Engineer: Which surface of the target does this nanobody cover? The target is a bacterial DUF433 domain-containing protein.

Target sequence: MPDRTPLDRIEKALPDLSPGEKANLLQKVARELAGALPGIDVDADVCGGEACIARTRMPVWLLVRARQLGASEATLLQAYPMLRAEDLVNAWAYAQLHATEIEQLINAHEAA

Starting nanobody: EVQLVESGGGVVQPGGSLRLSCAASGFTVSTYIMYWYRQAAGIERELIARILEDGSTTYVDSVKGRFTISRDNSENTMYLQMNSLRAEDTGLYYCAALDLPPESISMTLYWGQGTLVTVSS

The predicted pose of the binder on its target:
């Protein structure tokens, strides 16, 4: 068999897609990439579907809010010994890409 | 049990000064990030001043230069010195402390019950 990659097959098919089909494809890729962010889990059975640090059940919104309230990264690592520095990097990357989601979660939890 | 108790509120003329106190029990004030919020009638509480674990402070623009947050570890008390008071400073003032409990997945703001400041002619 020729060594034709799945990406090659998708690229060859793109011109045949309607504008609506291209929009749907873009949406699917974006959702898959969001679910593949390193060290972040968005499973409904983990943290109730909220994005969290894999291994830990630590919600990303909580870390973001603690930073907004003035807690340093050093303070967070001391307060939450299950965390590693790389977990914070992953959390900030997620929050930057999903700022509206994280803001809504913070507001919802503080309204309670 | 963590408790925060504000005091020092009262009625004062425009241009006057007040010092608010926030007496803490159940934790040491030097180990927590602490805050002053205020709430005017009909609006949500707003953060006005913050003091970090390292003693550094921040203020919202409307109070910067007029208010000073500080703490006294020997008295386990945080203070808000309010100078050049204006009518718009009228409101209920709350202190708060951020708790990040070790080895749990939680974050809690503890709140005092508030002390009323009225600035009127």
């Amino acid at each position: 068999m020729p060594d034709r990659t799945p990406l090659d097959r998708i690229e060859k098919a793109l011109p045949d897609l309607s504008p609506g089909e291209k929009a749907n494809l873009l949406q699917k890729v974006a959702r898959e990439l969001a679910g593949a962010l390193p060290g972040i889990d968005v499973d409904a059975d983990v943290c109730g579907g909220e994005a969290c640090i894999a291994r830990t059940r630590m919600p990303v919104w909580l870390l973001v809010r603690a930073r907004q309230l003035g807690a340093s990264e050093a303070t967070l690592l001391q307060a939450y010994p299950m965390l590693r520095a790389e977990d914070l990097v992953n959390a900030w990357a997620y929050a930057q890409l999903h700022a509206t989601e994280i803001e809504q979660l913070i507001n919802a939890h503080e309204a309670a | 049990e963590v408790q925060l108790v504000e005091s020092g509120g009262g009625v004062v003329q425009p241009g006057g000064s007040l010092r608010l106190s926030c007496a803490a029990s159940g934790f040491t004030v030097s180990t927590y990030i602490m805050y002053w919020y205020r709430q005017a009638a009909g609006i949500e509480r707003e953060l006005i001043a913050r003091i970090l674990e390292d003693g550094s402070t921040t203020y919202v623009d409307s109070v910067k230069g007029r208010f000073t947050i500080s703490r006294d570890n020997s008295e386990n008390t945080m203070y808000l010195q309010m100078n050049s008071l204006r009518a718009e400073d009228t409101g209920l003032y709350y202190c708060a402390a951020l708790d990040l409990p070790p080895e749990s997945i939680s974050m809690t703001l503890y709140w005092g019950q508030g002390t009323l400041v009225t600035v009127s002619s």

Analyst: A largely hydrophobic patch of helices and loops. Numbering runs sequentially along each chain, without an antibody scheme. Binder Tyr35, Arg50 and Leu98 surround target Leu69, while binder Ile33 and Leu52 cover the loop at target Gly70. The nanobody's CDR3 loop also reaches target Arg57, Met58, Tyr80 and the helix bearing Leu62. All structures and binding effects here come from evaluating computer-modelled interfaces, not from measurement.

Engineer: Tell me whether mutating binder Arg50 to Asn and Leu109 to Asp affects binding.

Analyst: It seems to: predicted binding weakens sharply. Arg50, in CDR2, hydrogen-bonds to the backbone of target Gln68 and rests against Leu69, which binder Leu109 grazes. The variant has no reliable pose. Asn may be too short, or Asp unwelcome beside a hydrophobic residue.

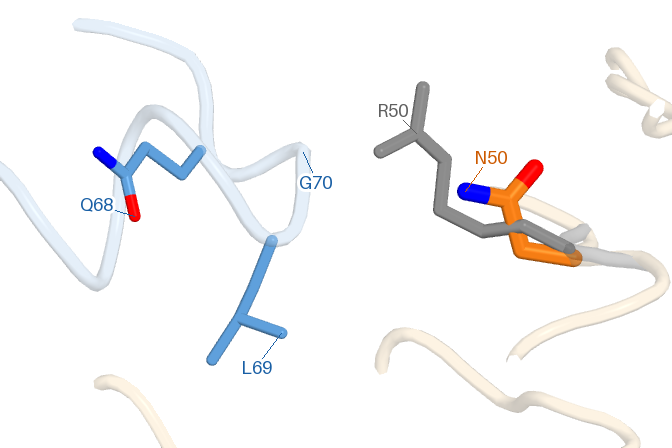
Arg50 to Asn, overlaid on the baseline pose, with the old side chain gray, the new one orange, and target Gln68, Leu69 and Gly70 blue. The close-ups each come from a single predicted structure, whose polar contacts are dashed; the discussion ignores those that don't recur across predictions.

Engineer: I only have budget for variants that improve binding. Does Arg50 to His with Ser106 to Gly qualify?

Analyst: It doesn't; predicted binding goes down. His50 makes no lasting target contact, whereas Gly106 keeps the hydrogen bond to target Tyr80, which uses the binder's backbone. That makes losing the long arginine the likelier cause.

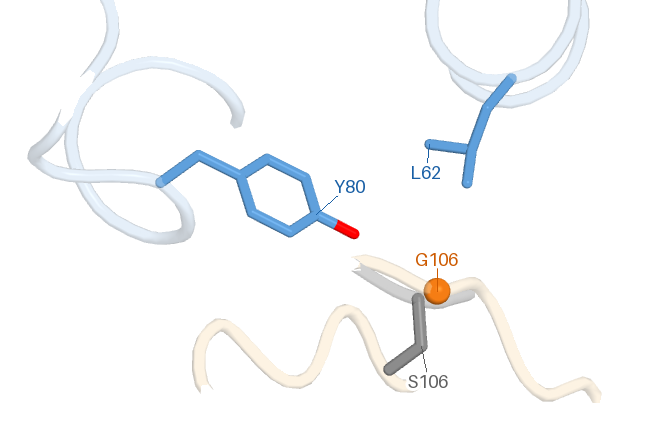
Ser106 to Gly, with target Leu62 and Tyr80.

Engineer: What happens to binding if we go with Tyr35 to Ile and Ile105 to Tyr?

Analyst: It is predicted to weaken. Tyr35, in CDR1, lies against target Leu69 and hydrogen-bonds to its backbone, while Ile105, in CDR3, covers target Arg57 and Met58. The variant cannot be placed with confidence, so lost reach at 35 and crowding at 105 are only possibilities.

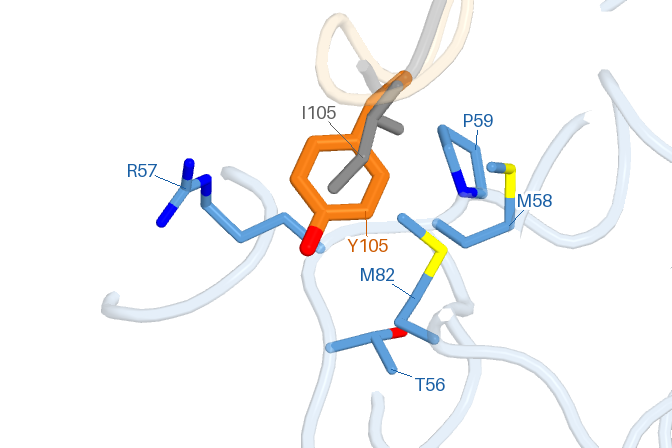
Ile105 to Tyr, with target Arg57, Met58 and Met82.

Engineer: Would the Ile33 to Leu variant hurt the binder's grip?

Analyst: No, modelled binding holds steady. Both side chains cover target Gly70 and Ala71 from CDR1. They are equally sized and nonpolar, and this loop apparently accepts either branching pattern. The starting design remains the baseline.

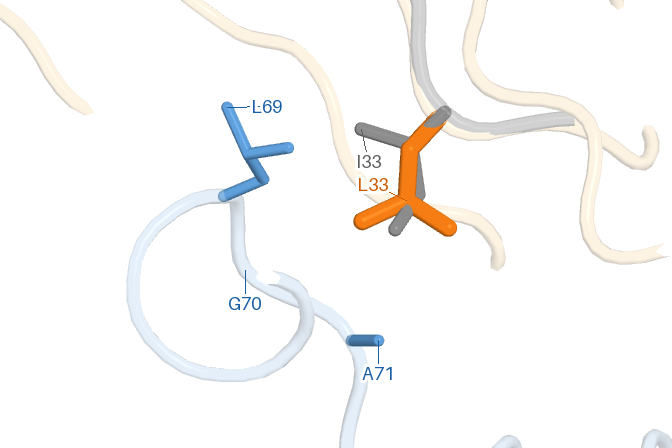
Ile33 to Leu, with target Leu69, Gly70 and Ala71.

Engineer: How would you describe the impact of Ile105 to Phe with Met107 to Leu?

Analyst: Negligible, by the prediction. Phe105 keeps target Arg57 and Met58 and adds Met82. Leu107, like the methionine, sits against target Leu62, Arg65, Ala66 and Leu69. Both sites seem to tolerate a hydrophobic substitute, but neither mutation is kept.

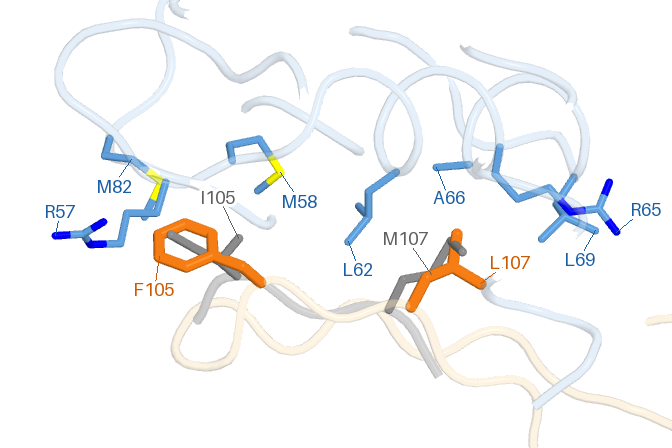
Ile105 to Phe and Met107 to Leu, with target Arg57, Met58, Leu62, Leu69 and Met82.

Engineer: Tell me whether Ser104 to Glu with Ser106 to Asp changes binding.

Analyst: It doesn't appear to in the model. Binder position 104 still only skims target Tyr80, and 106 keeps its backbone hydrogen bond to that residue, which may explain why the charges are tolerated. Binder Arg50 gains contact with target Gly70, and binder Leu109 with target Leu69, without evident benefit.

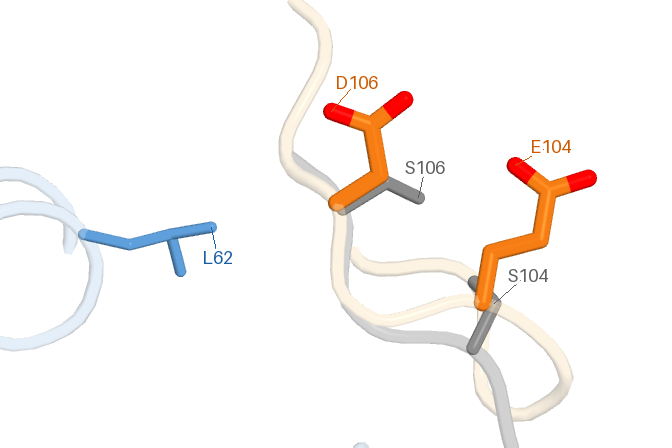
Ser104 to Glu and Ser106 to Asp, with target Leu62.

Engineer: Does Glu53 to Gln with Ile105 to Leu earn a place in my budget?

Analyst: It doesn't; predicted binding is flat. In CDR2, Glu53's hydrogen bond to target Thr75 fades to a slight touch with Gln, and Arg50 loses its hold on target Gln68 and Leu69. Leu105 adds target Met82 to Arg57 and Met58. Gains and losses may cancel.

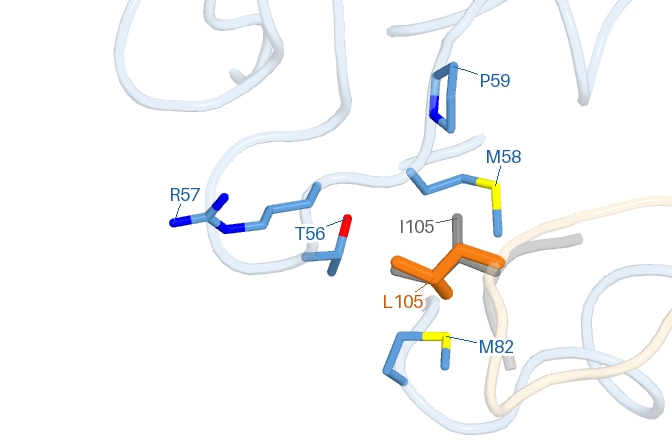
Ile105 to Leu, with target Arg57, Met58 and Met82.

Engineer: What happens if we go with Pro101 to Lys and Met107 to Arg?

Analyst: Computed binding gets weaker. Position 101 stays peripheral, but Arg107 abandons methionine's site on the target helix and merely brushes Trp61. The pose shifts: binder Arg50 and Ser106 lose their hydrogen bonds, and Ile105 leaves target Arg57. New contacts from binder Leu100 and Thr108 apparently don't compensate. A charge probably suits that mostly nonpolar site poorly, though this step doesn't isolate it.

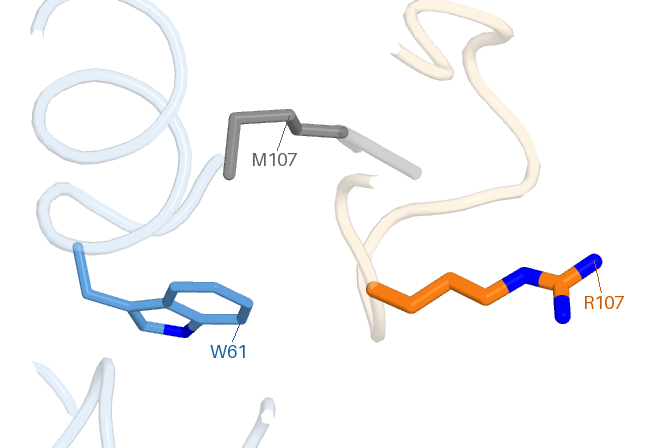
Met107 to Arg, with target Trp61 and the old binder overlaid on the new pose.

Engineer: Would Val29 to Leu with Asp99 to Glu hurt the grip?

Analyst: Yes, it is expected to weaken binding. Neither Val29 in CDR1 nor Asp99 in CDR3 consistently touches the target, and the variant has no dependable pose. The contacts don't explain this result.

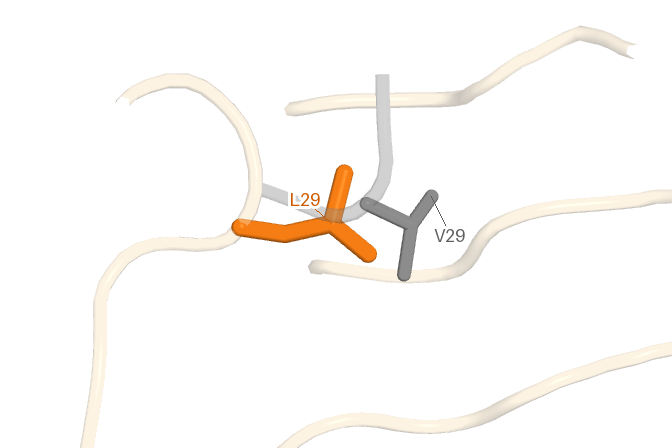
Val29 to Leu, with no target residue close enough to draw.

Engineer: How would you describe the impact of Pro102 to Ala?

Analyst: Positive, according to the prediction, and it becomes the baseline. The proline only grazes target Ala79, whereas alanine settles against Tyr80. Binder Glu53 also gains packing against target Thr75. Removing proline's ring may free CDR3 to fit more closely.

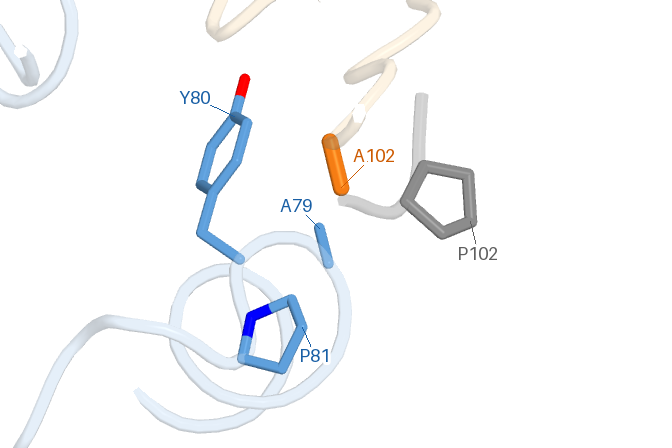
Pro102 to Ala, with target Ala79, Tyr80 and Pro81.

Engineer: Tell me whether adding Pro101 to His and Ile105 to Pro affects binding.

Analyst: It seems to: predicted binding improves, and both mutations carry forward. In the Ala102 design, Ile105 meets target Arg57, Met58 and Met82; Pro105 keeps these and adds Tyr80. His101, like the proline it replaces, hardly reaches target Tyr80. Proline often pairs well with aromatic rings and could steady the loop at 105, but the credit can't be separated.

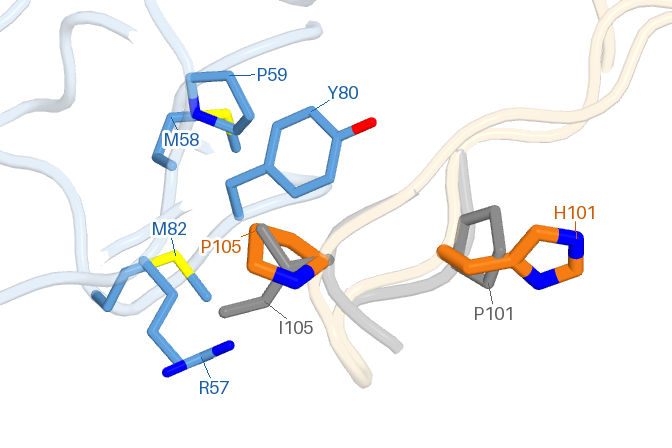
Ile105 to Pro and Pro101 to His, with target Arg57, Met58, Tyr80 and Met82.

Engineer: I can still only pay for improvements. Does Glu53 to Tyr with His101 to Glu qualify?

Analyst: It doesn't; predicted binding falls steeply. Baseline Glu53 hydrogen-bonds to target Thr75, and His101 skims target Tyr80. No trustworthy pose emerges for the variant, so the bulky ring at 53, the charge at 101, or both could be responsible.

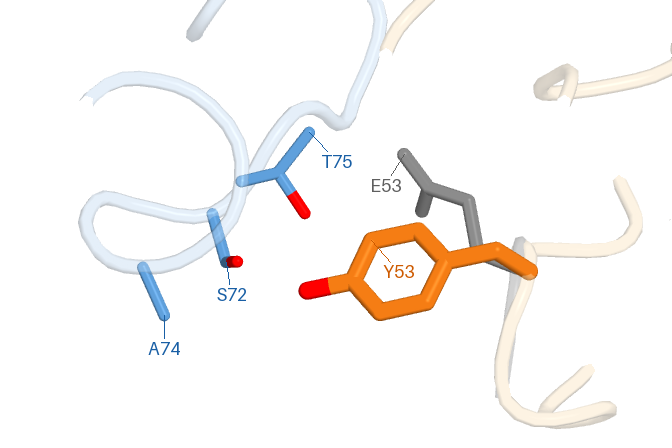
Glu53 to Tyr, overlaid on the baseline pose, with target Ser72, Ala74 and Thr75.

Engineer: What happens with Arg50 to Thr and His101 to Tyr?

Analyst: Modelled binding gets much weaker, and the variant's placement is uncertain. In this baseline, Arg50 only lightly touches target Gln68, Leu69 and Gly70, as His101 does target Tyr80, so contacts explain little. Still, every step replacing Arg50 fares worse, suggesting that its length or charge matters, although a second mutation is always present.

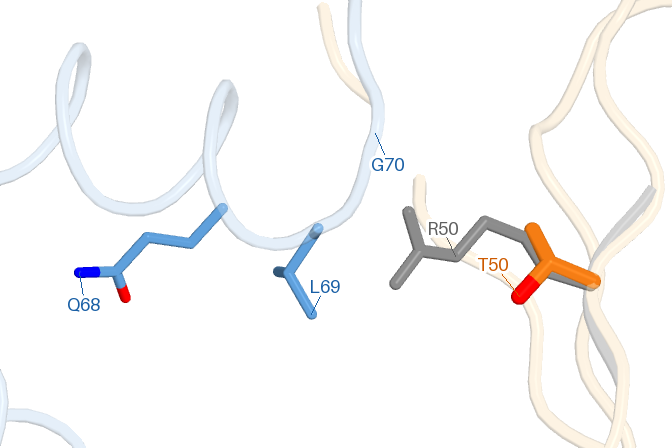
Arg50 to Thr, overlaid on the baseline pose, with target Gln68, Leu69 and Gly70.

Engineer: Would Ala102 to Met with Ser104 to Leu hurt the grip?

Analyst: Yes, it is predicted to weaken binding greatly. Ala102 lightly touches the target from Ala79 through Met82, but Met102 brushes only Ala79 and Pro81. Leu104 loses serine's faint contact with target Arg57, although binder Arg50 gains packing against target Gly70. This stretch of CDR3 may have little room for larger hydrophobic groups.

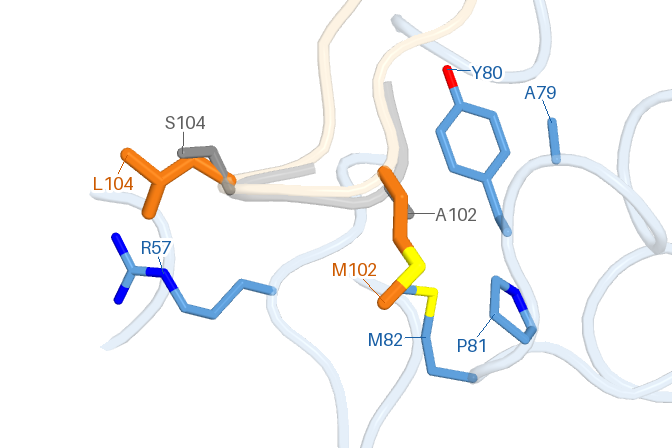
Ala102 to Met and Ser104 to Leu, with target Arg57 and Ala79 through Met82.

Engineer: How would you describe the impact of Thr31 to Ser with Asp99 to Glu?

Analyst: Positive, as computed, so both join the baseline. Neither position holds a target contact before or after, so any explanation, such as altered loop shape, is a guess. Asp99 to Glu also appears in the weaker variant with Val29 to Leu, so the accompanying mutation or the changed CDR3 presumably matters.

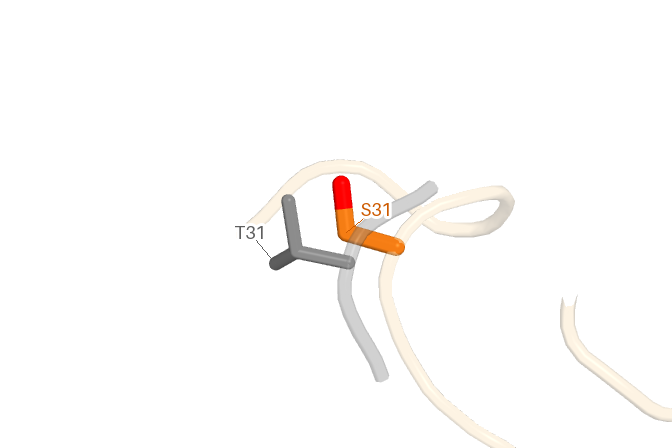
Thr31 to Ser, with no target residue close enough to draw.

Engineer: Tell me whether Tyr35 to Phe affects binding.

Analyst: It doesn't appear to; predicted binding is level, and Tyr35 stays. Phe keeps the ring against target Leu69 but lacks the hydroxyl that bonds to its backbone. Binder Arg50 picks up a hydrogen bond to that backbone, so the hydroxyl may be dispensable or compensated for.

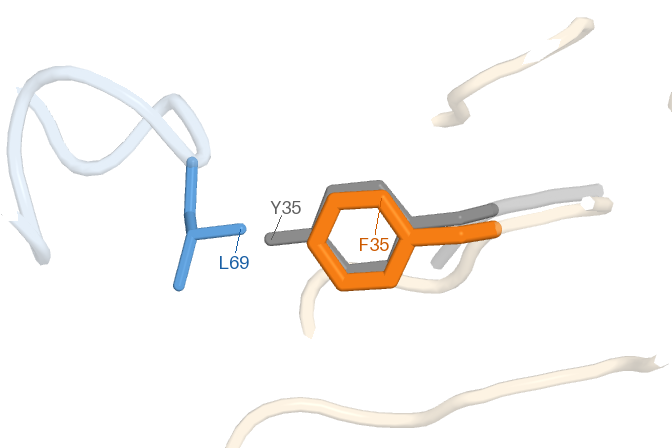
Tyr35 to Phe, with target Leu69.

Engineer: Which design comes out best overall?

Analyst: The one carrying Thr31 to Ser, Asp99 to Glu, Pro101 to His, Pro102 to Ala and Ile105 to Pro. It is predicted to bind far better than the start, with a confidently modelled interface.

Its sequence: EVQLVESGGGVVQPGGSLRLSCAASGFTVSSYIMYWYRQAAGIERELIARILEDGSTTYVDSVKGRFTISRDNSENTMYLQMNSLRAEDTGLYYCAALELHAESPSMTLYWGQGTLVTVSS

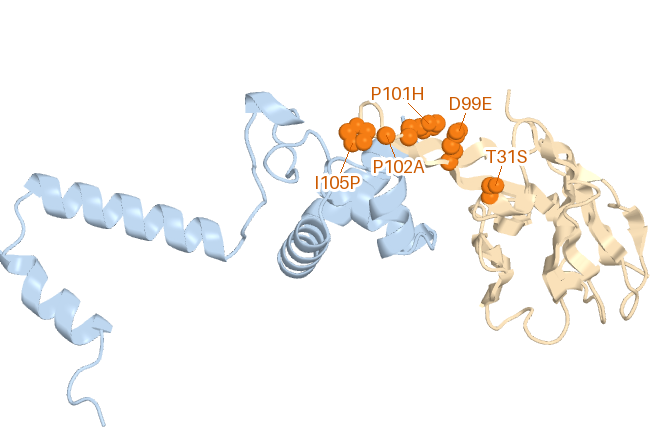
The whole final complex, with the target pale blue, the binder pale orange and the mutated side chains as orange spheres.

Engineer: So what does this target want from a binder?

Analyst: Around target Leu69 and Gly70, the predictions favor an aromatic ring at binder 35, arginine at 50 and aliphatic side chains at 33, 52 and 98, with Met or Leu at 107 against the helix. Around target Tyr80, they favor binder Leu100, a small alanine at 102 and a backbone hydrogen bond from 106. Position 105 accepts several nonpolar residues, with proline, introduced alongside His101, in the best design.

They disfavor variants that replace Arg50, put a charge at 107, enlarge 102 and 104 with hydrophobic groups, or pair Ile35 with Tyr105, Tyr53 with Glu101, or Leu29 with Glu99. Those warnings all come from paired mutations; the only predicted gain traced to a single one is Pro102 to Ala.